# Nanobody design against a Lentisphaera copper amine oxidase-like domain protein

The target was the copper amine oxidase-like N-terminal domain-containing protein from Lentisphaera.

Target sequence: MRKNILIFALLSALSFSCINTPANLKNEEGQYVARNGKVIVHLDKQATDLFYPSLKYLADDLGAQITYSSKTKLAMQGKLDKGYEVSIELEQKLKSVCEVRVYSSRHKKPNDILSNQVISELLPLLQ

Starting nanobody, numbered sequentially along the chain: QVQLQESGGGLVQAGGSLRLSCAASGNLDEDEVIGWYRQAPGKEREFVAAIPGQVNIVYADSVKGRFTISRDNAKNTVYLQMNSLKPEDTAVYYCASKNDKYWGQGTQVTVSS

Co-folded model of the target and the binder:
Amino acid sequence: MRKNILIFALLSALSFSCINTPANLKNEEGQYVARNGKVIVHLDKQATDLFYPSLKYLADDLGAQITYSSKTKLAMQGKLDKGYEVSIELEQKLKSVCEVRVYSSRHKKPNDILSNQVISELLPLLQ
Amino acid sequence: QVQLQESGGGLVQAGGSLRLSCAASGNLDEDEVIGWYRQAPGKEREFVAAIPGQVNIVYADSVKGRFTISRDNAKNTVYLQMNSLKPEDTAVYYCASKNDKYWGQGTQVTVSS
Repeated sequence: MRKNILIFALLSALSFSCINTPANLKNEEGQYVARNGKVIVHLDKQATDLFYPSLKYLADDLGAQITYSSKTKLAMQGKLDKGYEVSIELEQKLKSVCEVRVYSSRHKKPNDILSNQVISELLPLLQ
Repeated sequence: QVQLQESGGGLVQAGGSLRLSCAASGNLDEDEVIGWYRQAPGKEREFVAAIPGQVNIVYADSVKGRFTISRDNAKNTVYLQMNSLKPEDTAVYYCASKNDKYWGQGTQVTVSS
């Protein structure tokens, strides 16, 4: 219930700033900006170290019902009320650089607002 | 298949600048992460900087504020601008991609006192 209120508030906050930018770009306030429901960030971290913190965020902080998780594939998915879904994928791109990919949808359509919320809340927990 | 070729190394005095280039050939997407590593004699190879696309750049702490990585996708080339060079920056510099599957041959950077 409280997460539905937060999601609606974020939708209202982002509607006026519809930016068509590549994934992993930041807006003028230094926030990552999703494109087609996806936001991609890169960290000087090991993907295997980020798996459980990302899963814990998705389950505990975001409150999603986990529908898929695999430590081997470094991927997870969760569902929220009102047709929202979030997936998080992790990939080691260099020995020193992990790529974090967040994708969100509502009723199977890409949702930038939820992805922006997820990355803004998740990223501080991974650093 | 990806091939990487570094260039731009040389001898420079402390406080000076150099610009390294990493030219990539083959099928390299705009989102492919390219990074720089360096290895000084008798030391392990260490991470320097990476550029995942056009933004969201990653630097090692030891080079932040002095080195700048950039990418020209039209030329399929990544650049490392090295300013305020120190003798401890002396190393062979390598570029790498695809979880270190592909490496260049390296370019020597020597910073004299």

All structures and outcomes described here were computed, and none was measured.

## Trial 1: V55Y + N56R + N99S

The starting nanobody, as the first template, received V55Y + N56R in CDR2 and N99S in CDR3. It could not be placed reliably on the target, so the original residues had no assignable contacts. The combination was predicted to diminish binding. With an added aromatic ring and positive charge, the variant still lacked a credible binding mode, leaving the decline unexplained.

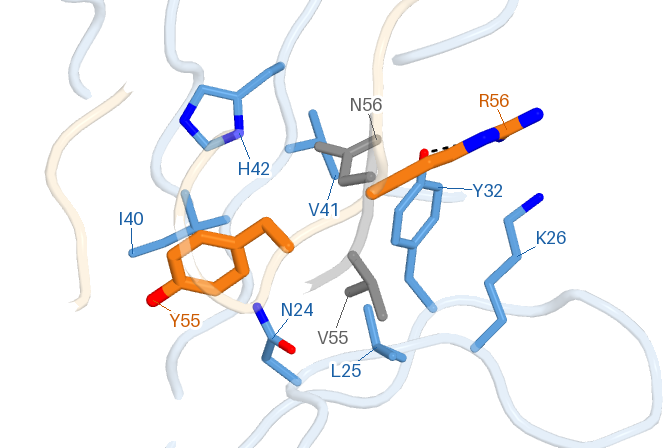
Binder mutations N56R and V55Y are shown with target N24, Y32, I40 and H42, with old side chains in gray, new ones in orange and target residues in blue. Here and below, any dashes link polar atoms that lie close in one sampled model; only those that persist from model to model count as bonds in the text.

## Trial 2: K98Y

K98Y exchanged a flexible, charged CDR3 lysine, whose partners were unknown, for an aromatic residue. Predicted affinity fell. The tyrosine variant had no dependable placement either, so no particular interaction could be blamed.

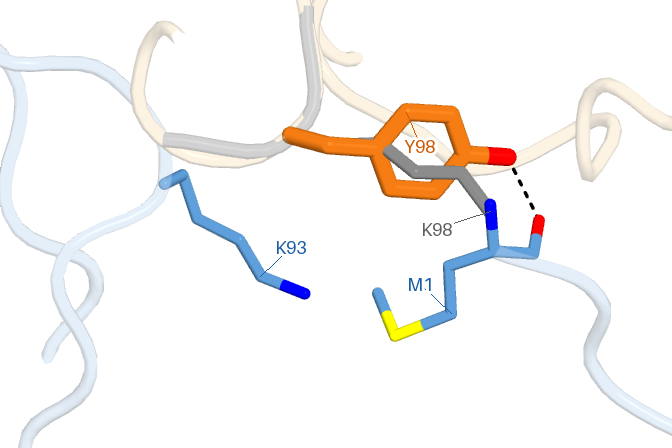
Binder mutation K98Y is shown in superposition, with target M1 and K93.

## Trial 3: V33M + K98Y + N99Q

K98Y was next combined with V33M in CDR1 and N99Q in CDR3, both of which lengthened a side chain. None of the three original residues had defined contacts. Together the mutations were predicted to be deleterious. The complex remained uncertain, and their separate contributions could not be resolved.

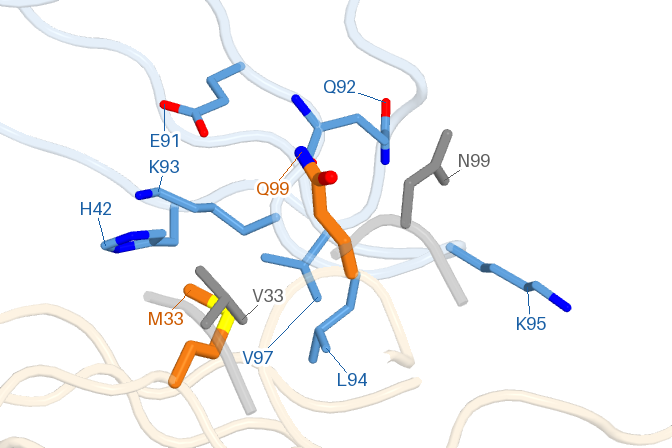
Binder mutations N99Q and V33M are shown with target H42, Q92, K93, L94 and K95.

## Trial 4: G53Y + N56S + N99V

G53Y + N56S + N99V enlarged a CDR2 glycine and replaced an asparagine in each of CDR2 and CDR3, all without established target partners. The result was a fall in predicted affinity. Losing a glycine can restrict a loop's conformations, but without a trustworthy model of the complex that explanation was only conjecture.

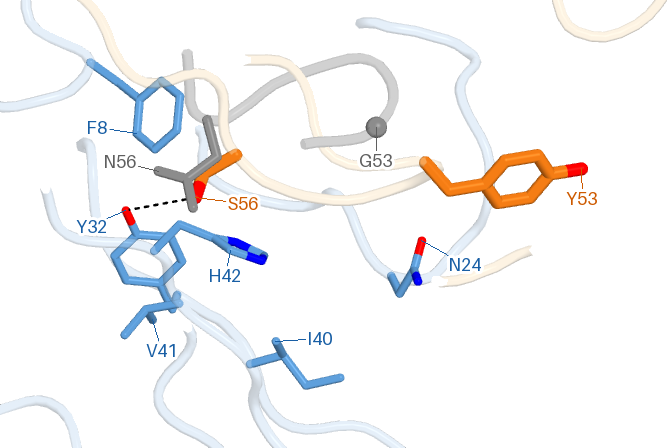
Binder mutations N56S and G53Y are shown with target N24, Y32, I40 and H42.

## Trial 5: V55N

V55N substituted a polar amide for a hydrophobic CDR2 valine that had no assignable contacts. The mutation was predicted to boost binding, and the variant became the template. The nanobody now had a defined position on the target, although N55 itself only grazed target N24. So slight a contact hardly explained the gain. Asparagine may have suited the loop's shape or its exposure to water better than the β-branched valine.

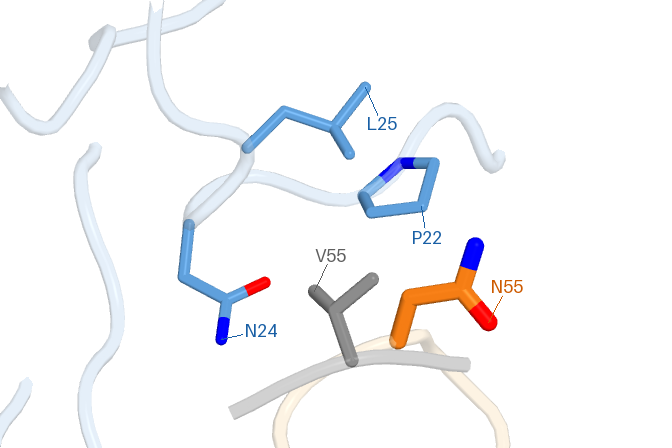
Binder mutation V55N is shown with target P22, N24 and L25.

## Trial 6: N56S

N56S shortened a CDR2 residue that, in the new template, both hydrogen-bonded to target H42 and lay against it. Predicted affinity fell, and the variant could no longer be positioned with confidence. In this version of the loop, serine may have been too short to reproduce the interaction with the histidine.

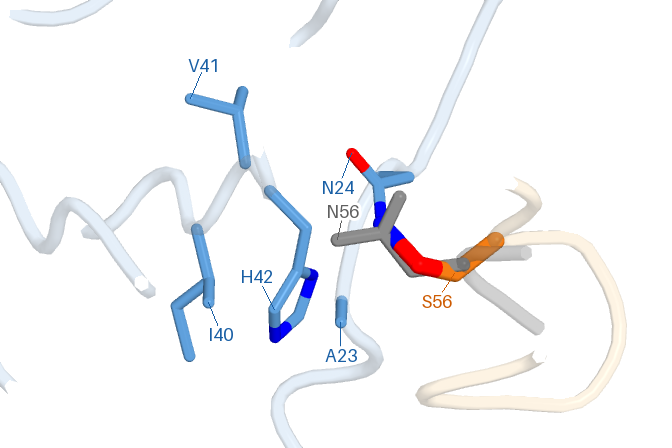
Binder mutation N56S is shown with target A23, N24, I40, V41 and H42.

## Trial 7: Q54E

Q54E placed a negative charge at a CDR2 position that made no persistent contact with the target. This nearly shape-preserving change was predicted to be deleterious. The binding mode became uncertain, and since the glutamine had no lasting interaction to lose, the contacts offered no explanation.

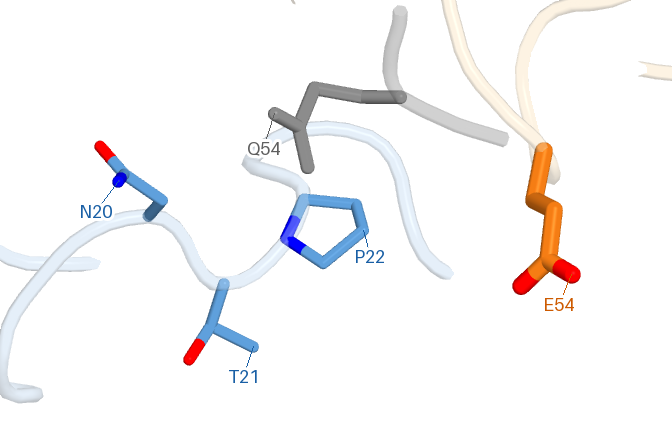
Binder mutation Q54E is shown in superposition, with target N20, T21 and P22.

## Trial 8: A96V + S97N + K98D

A96V + S97N + K98D rewrote the beginning of CDR3. All three original residues lightly touched target L94, and K98 also brushed target K93. Predicted affinity fell sharply, and no reliable complex remained. Added bulk at the base of the loop or the charge reversal may have disturbed CDR3, but none of these mutations was examined alone.

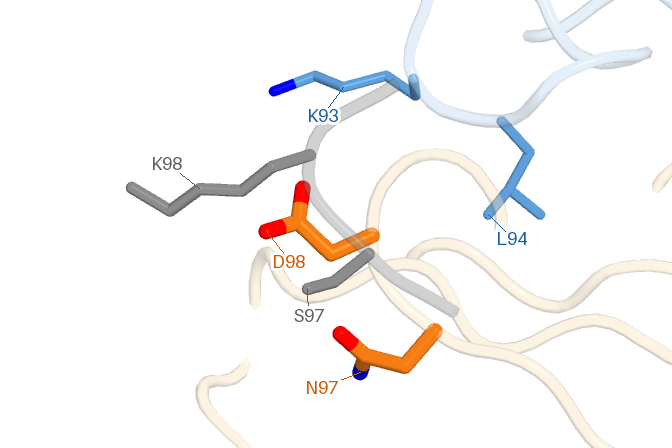
Binder mutations K98D and S97N are shown with target K93 and L94.

## Trial 9: D100S

D100S replaced a CDR3 aspartate that rested against target K95 and hydrogen-bonded to its backbone. The change was predicted to diminish binding greatly. The serine variant had no well-defined placement, suggesting that a short, neutral hydroxyl could not stand in for the carboxylate in anchoring this lysine-bearing target loop.

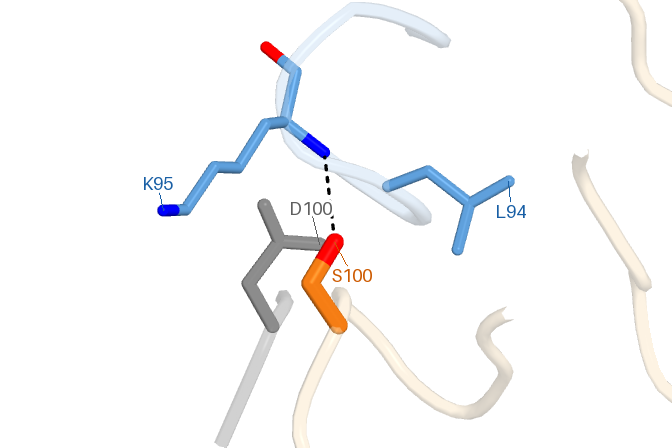
Binder mutation D100S is shown with target L94 and K95.

## Trial 10: V58T

V58T exchanged one methyl group for a hydroxyl in a CDR2 residue that sat against target H42. It was predicted to be strongly deleterious, and the nanobody's position on the target became uncertain. Because valine and threonine are almost the same shape, the loss pointed to a need for a nonpolar surface at this position.

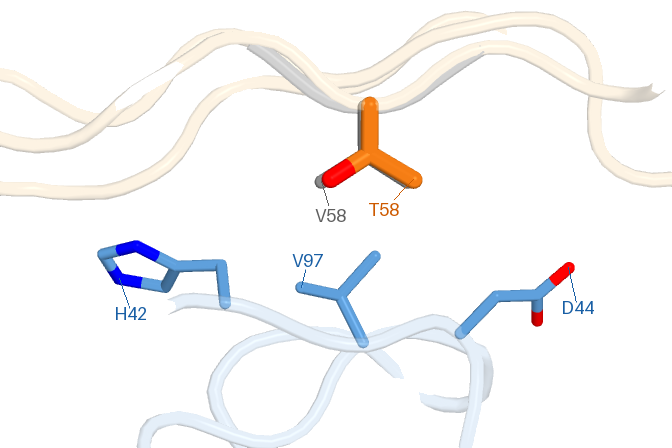
Binder mutation V58T is shown in superposition, with target H42, D44 and V97.

## Trial 11: P52G + Q54E + N56S

P52G + Q54E + N56S altered three CDR2 residues. P52 and N56 had both leaned on target H42, the latter also through a hydrogen bond, whereas Q54 had no stable partner. Predicted affinity rose markedly, and this variant, which retained V55N, became the template.

G52 only skimmed target H42, but S56 lay against that histidine and hydrogen-bonded to both its side chain and its backbone. E54 settled against target N24, forming a hydrogen bond between the two backbones. Elsewhere, binder V33 gained contact with target H42, framework F47 with target D44, and V58 with target L43, while binder N99 lost its packing against target Q92.

Q54E and N56S had each been unfavorable alone, so their effects appeared to depend on context. Replacing the rigid proline with glycine may have let the loop reshape and brought the shorter serine within reach of the target backbone. P52G was never tried alone, however, and the gain could be credited only to the combination.

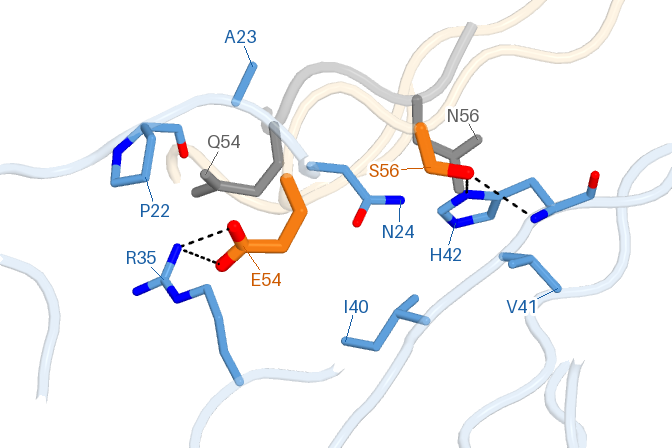
Binder mutations N56S and Q54E are shown with target A23, N24, R35, I40, V41 and H42.

## Trial 12: N55E + V58L + A96L

N55E + V58L + A96L enlarged two CDR2 residues and one in CDR3. V58 had been nestled among target H42, L43, D44 and V97, while N55 and A96 made glancing contacts with target N24 and L94, respectively. A steep fall in predicted affinity followed.

The nanobody shifted on the target, and none of the new residues found a lasting partner. Binder V33 lost its contact with target H42, and framework Y37 lost its packing on target S96 and its hydrogen bond to that residue's backbone. Crowding by L58 was a plausible cause, although the other mutations could also have contributed.

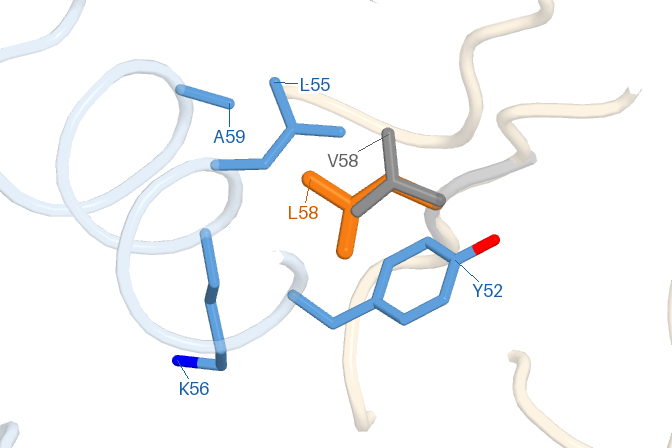
Binder mutation V58L is shown in superposition, with target Y52, L55, K56 and A59.

## Trial 13: I34V + E54G + K101E

I34V + E54G + K101E changed one residue in each CDR. I34 had marginal contact with target L94, E54 lay against target N24 with their backbones hydrogen-bonded, and K101 had no consistent partner. The set was predicted to be neutral and was not carried forward.

V34 still grazed target L94, and E101 remained unengaged. G54 lost the hydrogen bond and only brushed target A23, N24 and L25. The close contact at position 54 therefore seemed dispensable, unless the other mutations compensated for it.

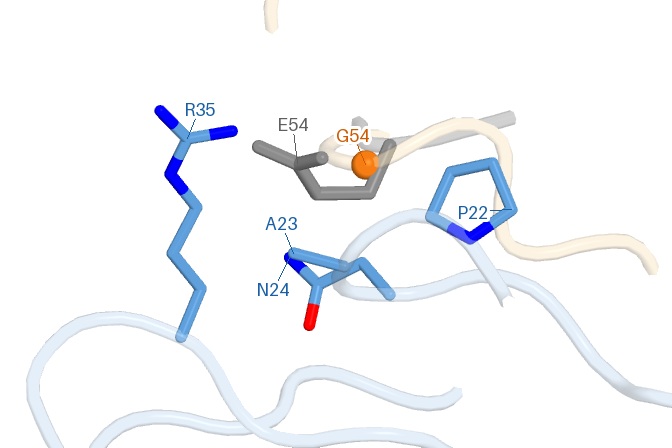
Binder mutation E54G is shown with target P22, A23, N24 and R35.

## Trial 14: V33Q

V33Q introduced a longer, polar side chain into CDR1, where the valine had fitted against target H42, K93 and L94. The mutation was predicted to diminish binding severely, and no dependable arrangement of the complex emerged. An amide was probably a poor match for a surface formed by a histidine ring, a leucine and the aliphatic part of a lysine.

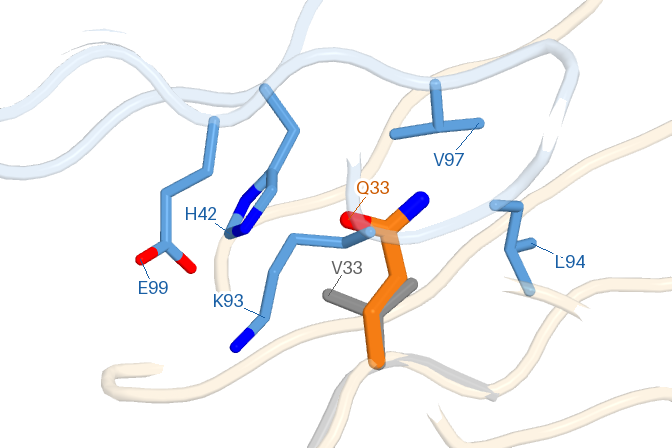
Binder mutation V33Q is shown in superposition, with target H42, K93, L94, V97 and E99.

## Trial 15: Y59L

Y59L removed an aromatic ring from the end of CDR2, where the tyrosine only just reached target D44. Predicted affinity was essentially unchanged, and the template was kept. Leucine made similarly faint contact, consistent with a peripheral position at which neither the ring nor its hydroxyl contributed much.

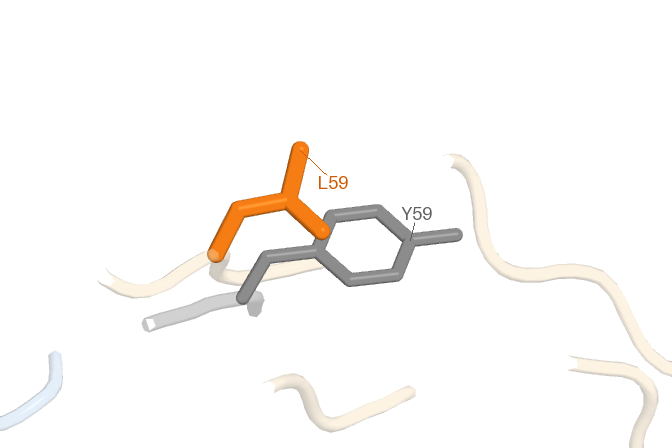
Binder mutation Y59L is shown, with no target residue near enough to be drawn.

## Trial 16: V33F

V33F put a large hydrophobic ring in place of the CDR1 valine that contacted target H42, K93 and L94. It was predicted to be highly deleterious.

F33 kept those partners and also reached target V97, and binder N99 regained contact with target Q92. However, binder Y37 lost a hydrogen bond to target S96, F47 lost its packing against target D44, and S56 lost its bond to the backbone of target H42. The ring probably acted as a wedge, gaining local contact at the expense of the wider interface.

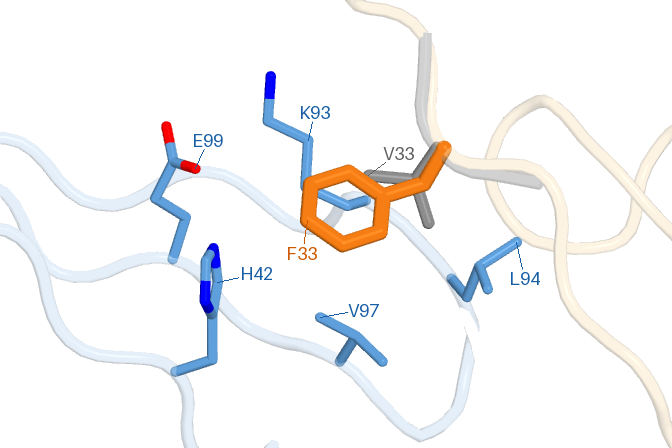
Binder mutation V33F is shown in superposition, with target H42, K93, L94, V97 and E99.

## The final design and the target's preferences

The best design was that of trial 11, carrying P52G + Q54E + V55N + N56S. Its predicted binding was far better than that of the starting nanobody, although its interface was modelled with only moderate confidence.

Final sequence: QVQLQESGGGLVQAGGSLRLSCAASGNLDEDEVIGWYRQAPGKEREFVAAIGGENSIVYADSVKGRFTISRDNAKNTVYLQMNSLKPEDTAVYYCASKNDKYWGQGTQVTVSS

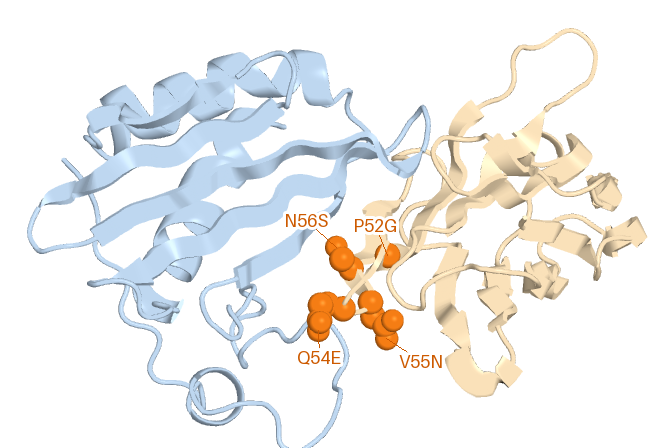
The whole final complex is shown with the target in pale blue, the binder in pale orange and the side chains that differ from the start as orange spheres.

The modelled interface centered on target H42 and the target segment from K93 to V97. Here the predictions favored compact, nonpolar side chains at binder positions 33 and 58, with valine outperforming the alternatives tried, and aspartate over serine at position 100, against target K95. In CDR2 they favored asparagine over valine at 55, and G52, E54 and S56 as a set, with the small polar S56 bonding to target H42.

Other binder residues supported the interface, although their importance was not isolated. E32 formed a salt bridge with target K93, and N99 hydrogen-bonded to the backbone of target K93 and K95. From the framework, Y37 bonded to target S96, and F47 covered target D44, S96 and V97.

The predictions argued against a long polar or bulky aromatic residue at binder position 33, a hydroxyl at 58, and Q54E or N56S in isolation. Combinations that enlarged residue 58 or the base of CDR3 also fared poorly. Position 59 tolerated leucine, and positions 34, 54 and 101 tolerated a joint change, but neither alteration raised predicted affinity.